The target was a DUF1269 domain-containing protein from Microbacterium.

Target sequence: MPRELGDVQILVVRIGSDRPSPALLESLLRQVESSTVQLLDFFLLHRRSEGGYDLTEIDEAEFSLAGLSLQIAGLVGSDDARRIAMELPVGAWAAVVLVEPMWFAQLSSDLARLGHPLIGTYSVSAATANAVWERARRRT

Starting minibinder sequence: GMTAEEKLRKLRKEFKKVVKKFRELLEKAKGDPEKLRKLRRDLVYVIAAYLSKIIDIIDEDEKNQ

In silico complex, binder last:
């Protein structure tokens, strides 16, 4: 019986001149092996001129052999992939990684069972959080 | 010379051969967790190299247009 997905995150990882290194995939493998995340999807995007882009995938079976099983390959639709690609500079590459953070899924599930379901989530950037922290520190 | 599409098809074919060898090695290593972990790490390197070569082919093709 398939379980319900919790909240998912789309990570857009800029690939620079040093190309996709084993370190990127090894880091992801460590997170999957420790059950910190579930890997849902992975692909490369390349921004072309004049509104074009390329999408490159690896077969799910090949990733699975390396321990990087894609739970729901193709979850990101073509419209979403295009939107992400258009935010890249012309000529740039990025890896798109779709994950479910298991700490959040577990906490959310536990709270719901206790009668305290989450009713919303909000994100605060590191820059904003540190600016607020700096102001608070100066008031003392 | 070869078009980008021809280069990608050839690269894909070569990659599939390597993946097939890894599949056989992983089958033989069942029951040996240390060997399985090392093989999976090696396959991660192979996959990273494959993706890097795809990028190189597409970047070169774009440069020639």
């Amino acid at each position: 019986m398939p379980r319900e997905l919790g909240d998912v995150q789309i990570l857009v990882v800029r690939i620079g001149s040093d190309r996709p290194s084993p370190a990127l995939l090894e880091s992801l493998l460590r997170q999957v092996e420790s059950s910190t995340v579930q890997l849902l999807d992975f692909f490369l995007l390349h921004r072309r001129s004049e509104g074009g882009y390329d999408l490159t995938e690896i077969d799910e079976a090949e990733f699975s052999l390396a321990g990087l099983s894609l739970q729901i390959a193709g979850l990101v639709g073509s419209d979403d992939a295009r939107r992400i690609a258009m935010e890249l500079p012309v000529g740039a590459w990025a890896a798109v990684v779709l994950v479910e953070p298991m700490w959040f899924a577990q906490l959310s599930s536990d709270l719901a069972r206790l009668g305290h379901p989450l009713i919303g989530t909000y994100s605060v950037s590191a820059a904003t959080a540190n600016a607020v922290w700096e102001r608070a520190r100066r008031r003392t | 010379g070869m078009t980008a599409e021809e280069k990608l098809r050839k690269l894909r074919k070569e990659f599939k051969k390597v993946v097939k060898k890894f599949r056989e090695l992983l089958e033989k290593a069942k029951g040996d967790p240390e060997k399985l972990r090392k093989l999976r790490r090696d396959l991660v390197y192979v996959i990273a190299a494959y993706l890097s070569k795809i990028i190189d082919i597409i970047d070169e093709d774009e440069k020639n247009q």

All structures and binding effects described here were predicted by computation, and none was measured.

## Step 1: D59L

The predicted outcome of D59L for engagement of the target was a loss. Asp59, on the binder's second helix, had formed a salt bridge with target Arg19 and a hydrogen bond to target Trp93. Leucine could form neither and only grazed these residues, which probably explained the loss. The starting design remained the running best.

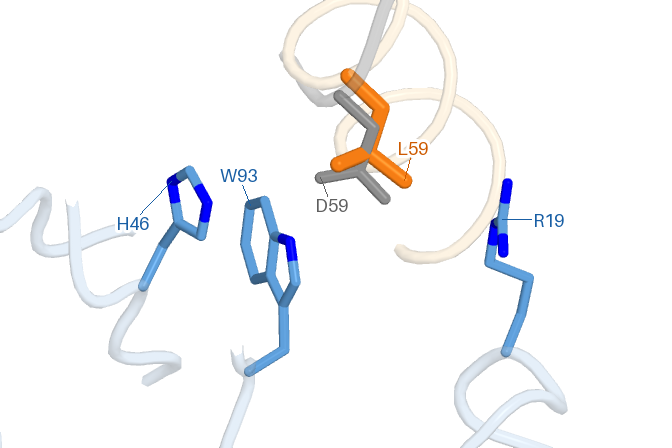
D59L, with the old side chain in gray, the new one in orange, and target Arg19, His46 and Trp93 in blue. Dashes in these pictures mark polar contacts in a single prediction; a bond that most other predictions lack is treated as absent in the text.

## Step 2: P33K

Relative to the running best, P33K did essentially nothing to predicted binding. Neither proline nor lysine at this second-helix position kept up any contact with the target, and the swap was dropped.

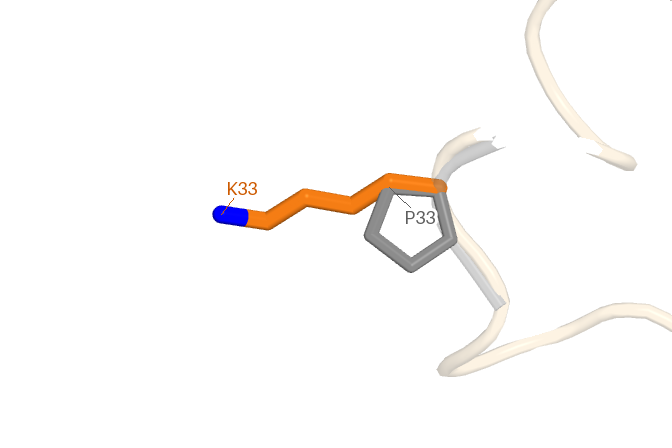
P33K, with no target residue near enough to be drawn.

## Step 3: R40K

In the model, R40K rendered the binder about as sticky toward the target as before. Both long, positive side chains rested against target Ala66 from the second helix, so lysine seemed an adequate substitute. Arginine stayed.

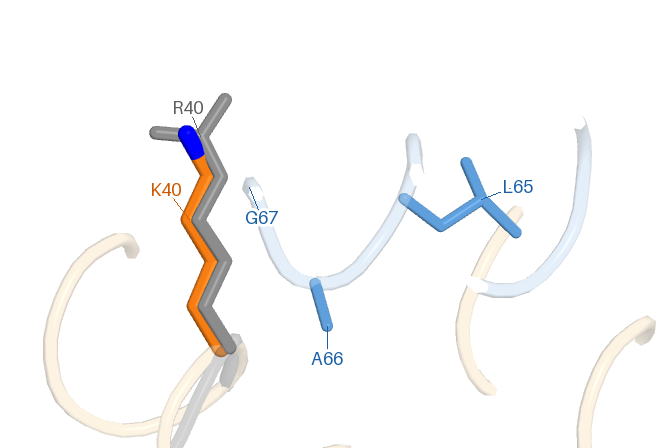
R40K beside target Leu65, Ala66 and Gly67.

## Step 4: V19A + D56N

According to the prediction, V19A + D56N made the binder no better or worse at holding the target. On the first helix, alanine kept valine's contact with target Glu62. On the second, asparagine replaced the salt bridge to target Arg19 with a hydrogen bond. Binder Lys16 also gained a salt bridge with target Asp59. Both swapped positions kept their partners, perhaps explaining the tolerance, and neither swap was adopted.

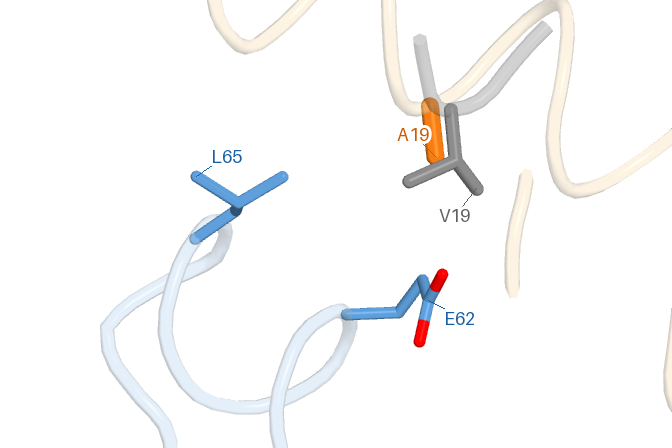
V19A beside target Glu62 and Leu65.

## Step 5: R41E + L51Q

The modelled grip of the R41E + L51Q variant loosened sharply. On the second helix, Arg41 had paired with target Glu33, and Leu51 had nestled against target Phe42, Leu44 and Ile58. The variant could not be placed reliably, so its contacts were unknown. Charge repulsion or a polar amide on a hydrophobic patch could each have done harm, and both swaps were discarded.

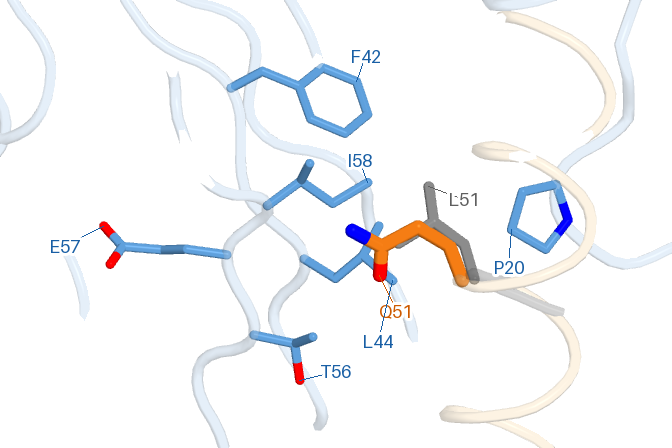
L51Q laid onto the earlier design's pose, near target Phe42, Leu44 and Ile58.

## Step 6: I54M

For engagement of the target, the computed outcome of I54M was an improvement. This second-helix position touched target Thr56 both before and after. Meanwhile, binder Tyr50 lost contact with target Ile58, and binder Leu51 with target Phe42 and Leu44. Flexible methionine may have fitted more easily than branched isoleucine, but the contacts did not explain the gain. The variant became the running best.

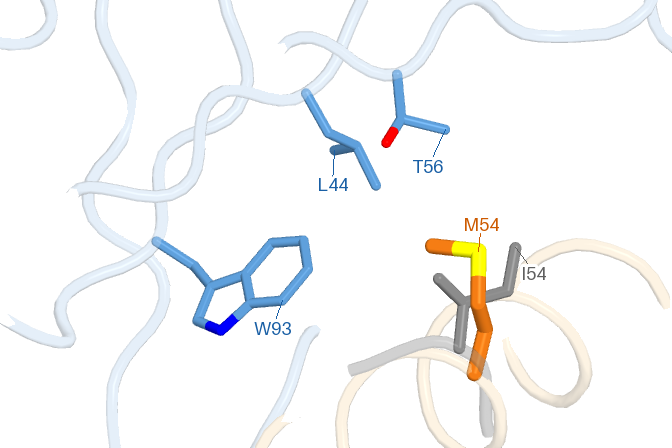
I54M beside target Leu44, Thr56 and Trp93.

## Step 7: K35E + S52M

The K35E + S52M variant left predicted binding essentially level with the running best. On the second helix, position 35 had no lasting target contact with either charge, while position 52 traded target Arg19 for Pro20. Binder Tyr45 and Ala48 gained contacts with target Glu26 and Ser21, respectively, but binder Met54 and Ile55 lost packing. These changes may have cancelled out, and the pair was dropped.

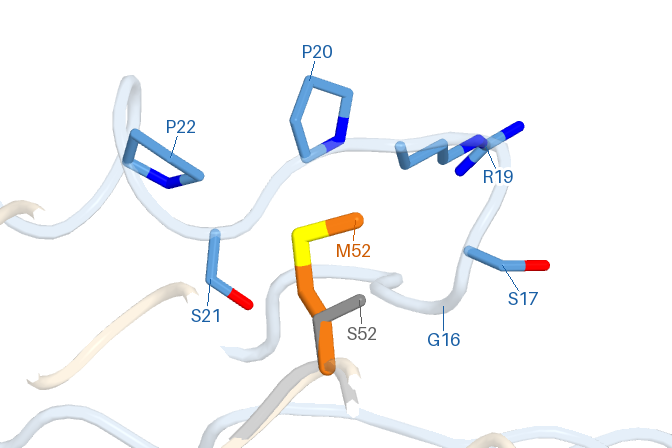
S52M beside target Arg19, Pro20 and Ser21.

## Step 8: I47L

I47L left the modelled binder neither more nor less sticky. Isoleucine had reached from the second helix to target Leu25 and Phe63, whereas its isomer leucine kept only Phe63. That hydrophobic contact apparently sufficed, but the swap was not carried forward.

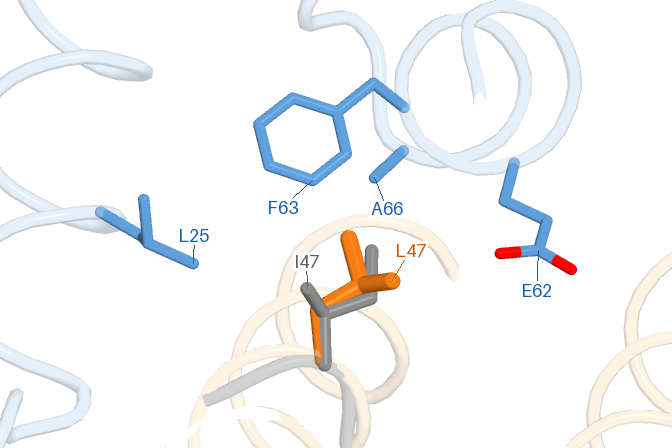
I47L beside target Leu25 and Phe63.

## Step 9: Y45R + A48G

By the prediction, Y45R + A48G made the binder better at holding the target. Both original second-helix residues had leaned on target Pro22. Binder Arg45 instead lay against target Glu26 and formed a salt bridge with it, while Gly48 only skimmed the surface. Binder Val44 gained contact with target Leu29, and binder Ser52 a hydrogen bond to the backbone of target Ser21.

The charge pairing, the room freed by glycine, or both could have helped. The two swaps joined I54M in the running best.

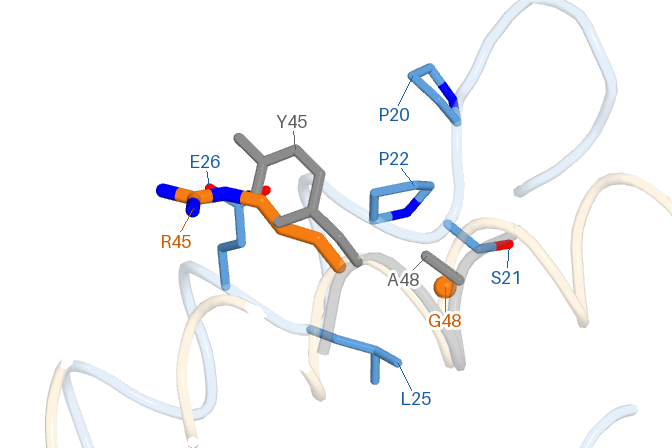
Y45R + A48G beside target Ser21, Pro22, Leu25 and Glu26.

## Step 10: L26F + R45E

The predicted grip of the L26F + R45E variant neither tightened nor loosened. Phenylalanine on the first helix preserved leucine's contact with target Leu65. Binder Glu45 lost the salt bridge to target Glu26 and merely brushed Pro22. Binder Arg40 gained a salt bridge with target Glu33, possibly compensating, although binder Arg41 came near the similarly charged target Arg30. Neither swap was kept.

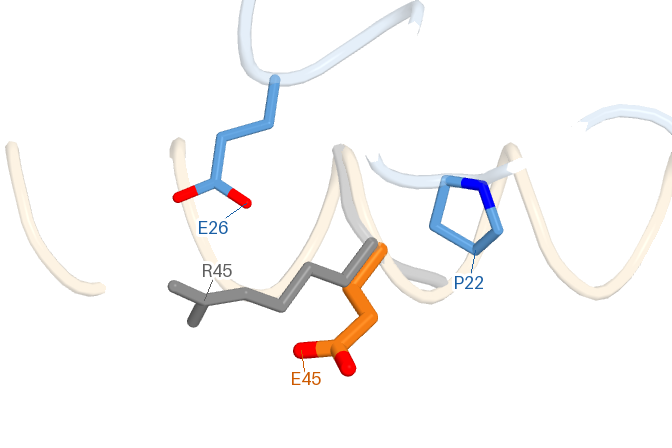
R45E beside target Pro22 and Glu26.

## Step 11: G48E + D59L

The outcome of G48E + D59L was a loss in computed engagement. Binder Glu48 pressed against target Ala23 and Leu25 and hydrogen-bonded to the backbone of Leu24, Leu25 and Glu26. Binder Leu59 touched target Trp93 but lacked aspartate's hydrogen bond to it. Hydrogen bonds from binder Ser52 to target Ser21 and from binder Glu62 to target Ser49 also disappeared. Since D59L had already hurt alone, the part played by G48E was unclear. Both were discarded.

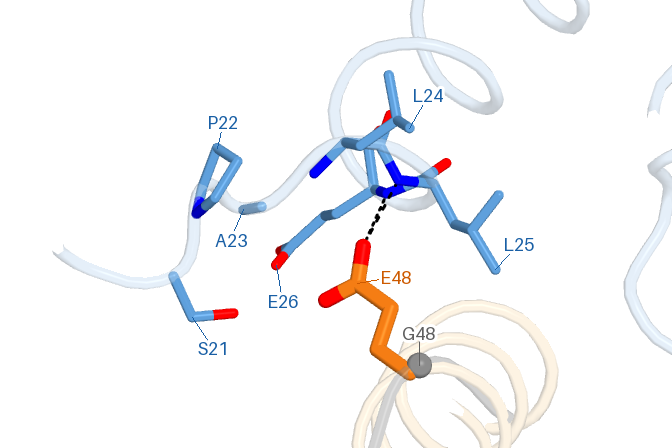
G48E beside target Ala23, Leu24, Leu25 and Glu26.

## Step 12: M54W + E62D

Compared with the running best, M54W + E62D did next to nothing to expected binding. Binder Met54 by now rested on target Trp93, and the larger tryptophan reached Leu44 and Thr56 as well. Near the end of the second helix, shortening Glu62 to aspartate exchanged hydrogen bonds to target His46 and Ser49 for a salt bridge with Arg48. The new contacts brought no evident net benefit, and the pair was dropped.

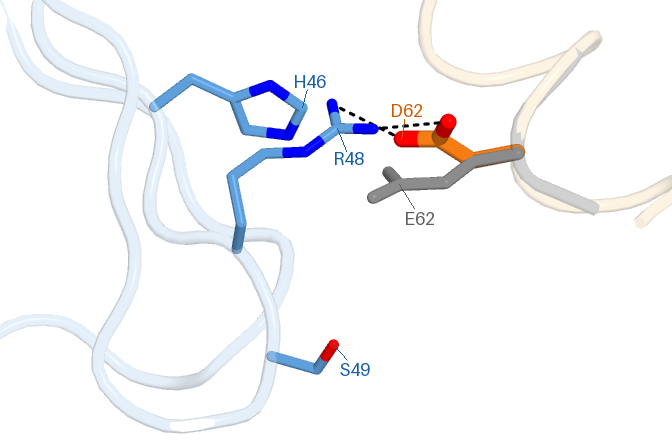
E62D beside target His46, Arg48 and Ser49.

## Step 13: R45F

In the calculation, R45F rendered the binder no more or less sticky. Phenylalanine gave up the salt bridge with target Glu26 and settled on Pro22, as tyrosine once had. The bridge therefore looked replaceable, hinting that A48G had mattered in step 9, though that swap was never tested alone. Arginine stayed.

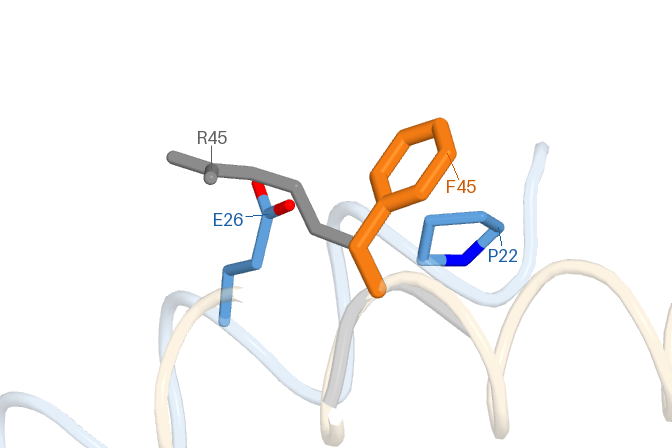
R45F beside target Pro22 and Glu26.

## Step 14: I58V

According to the model, I58V left the binder about equally able to hold the target. Valine, smaller but still branched and hydrophobic, kept this second-helix position against target Trp93. Isoleucine's extra carbon seemed dispensable, and the running best was unchanged.

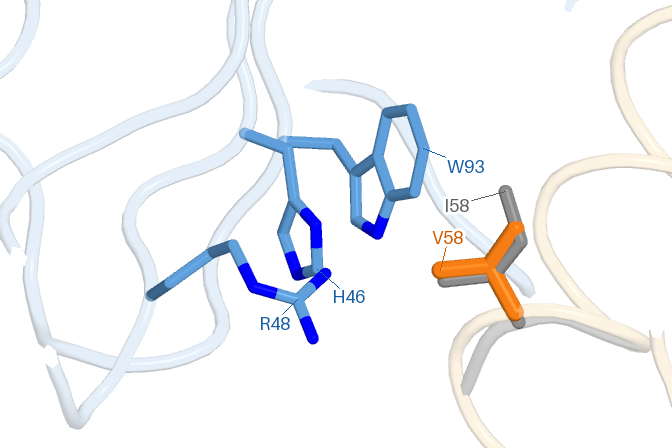
I58V beside target His46, Arg48 and Trp93.

## Step 15: L51M + M54I

The computed grip of the L51M + M54I variant loosened. Binder Met51 met target Ser21, Leu25, Phe42 and Leu44, where leucine had by then made only glancing contact. However, restoring Ile54 removed that position's contact with target Trp93, and binder Ser52 lost its hydrogen bond to the target backbone. Step 6 made the reversal at position 54 the likelier cause, without clearing L51M. Neither was kept.

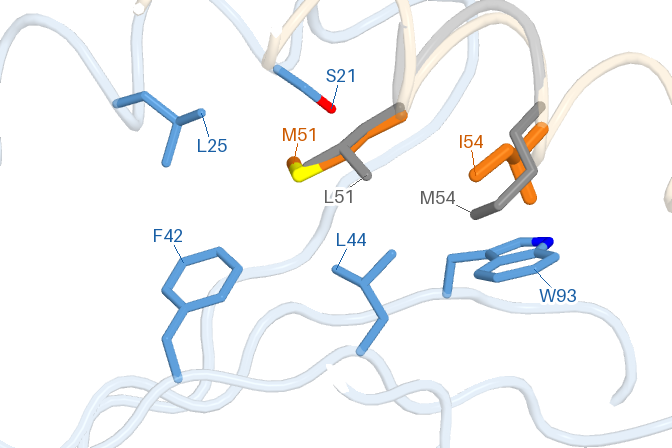
L51M + M54I beside target Ser21, Leu25, Phe42, Leu44 and Trp93.

## Step 16: S52D

The predicted result of S52D for engagement was an improvement. Aspartate kept serine's hydrogen bond to the backbone of target Ser21, and also bonded to its side chain and sat snugly against it. Binder Ile55 gained contact with target Gly16. A carboxylate plausibly suited this spot at the start of a target helix, where exposed backbone amides tend to welcome negative charge. S52D entered the running best.

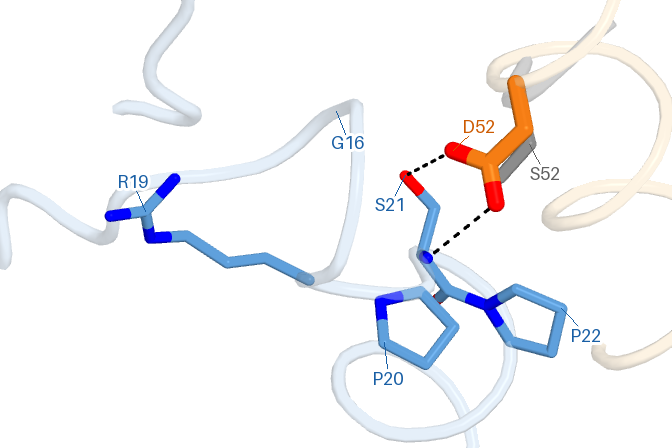
S52D beside target Gly16, Arg19, Pro20, Ser21 and Pro22.

## Step 17: R45N + E62A

Relative to the running best, R45N + E62A greatly reduced predicted binding. No trustworthy bound arrangement emerged, so only the old contacts offered clues. Neutral Asn45 could not keep the salt bridge to target Glu26, and the methyl group of binder Ala62 could not hydrogen-bond to target His46 or Ser49. Because position 45 had tolerated other residues, suspicion fell on E62A, although it was not isolated. Both swaps were discarded.

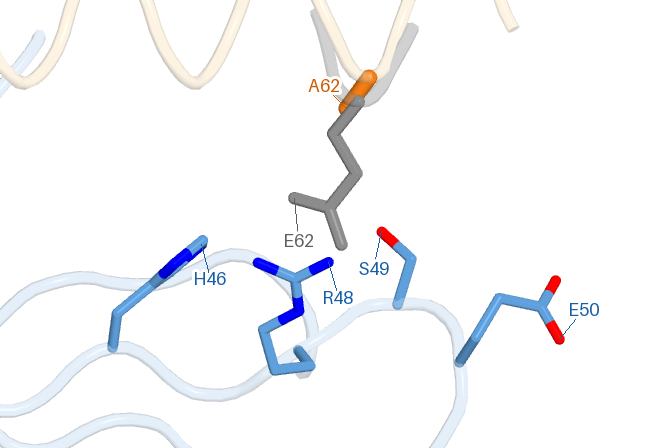
E62A laid onto the earlier design's pose, near target His46, Arg48, Ser49 and Glu50.

## Step 18: G48F

In the model, G48F rendered the binder far less sticky. Phenylalanine pressed on target Ser21, Pro22 and Leu25, which glycine had scarcely reached. Binder Asp52 lost its bond to the backbone of target Ser21, while binder Val44 and Ile47 lost target Leu68 and Leu25, respectively. The bulky ring probably kept the helix from seating closely, and glycine was retained.

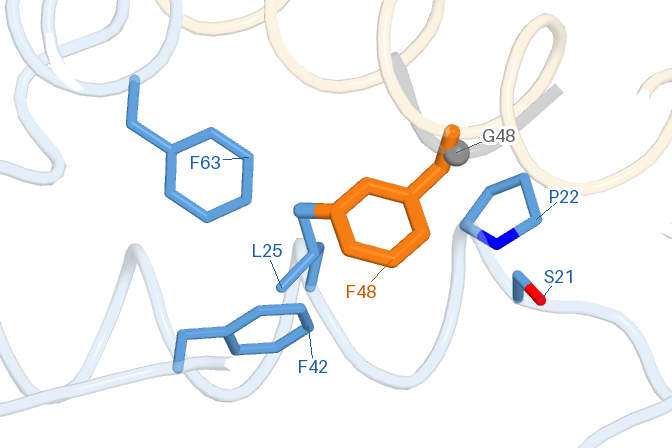
G48F beside target Ser21, Pro22 and Leu25.

## What this target wanted from a binder

The overall best design carried Y45R + A48G + S52D + I54M and was predicted to bind far better than the start, with a confidently modelled interface.

Final sequence: GMTAEEKLRKLRKEFKKVVKKFRELLEKAKGDPEKLRKLRRDLVRVIGAYLDKMIDIIDEDEKNQ

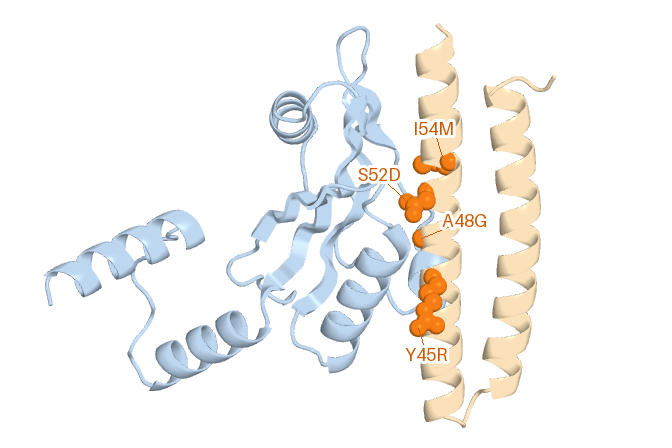
The final complex, with the target in pale blue, the binder in pale orange, and side chains that differ from the start as orange spheres.

The binder's second helix carried most of the interface. Its hydrophobic Leu43, Val44 and Ile47 covered a target patch including Leu25, Leu29, Phe63 and Ala66, while its Ile55 and Ile58 met target Trp93. From the first helix, Arg12 paired with target Asp59 and Glu62, and binder Phe15, Val19, Arg23 and Leu26 lay along target Glu62 and Leu65.

On the binder, the predictions favored aspartate at 52, methionine over isoleucine at 54, a hydrogen-bonding aspartate at 59, and probably glycine at 48 and an acidic residue at 62. Position 45 accepted arginine or phenylalanine, and conservative swaps at 40, 47 and 58 changed little. The predictions argued against bulk at 48 and leucine at 59, and, less certainly because they came in paired swaps, against glutamate at 41, glutamine at 51 and alanine at 62.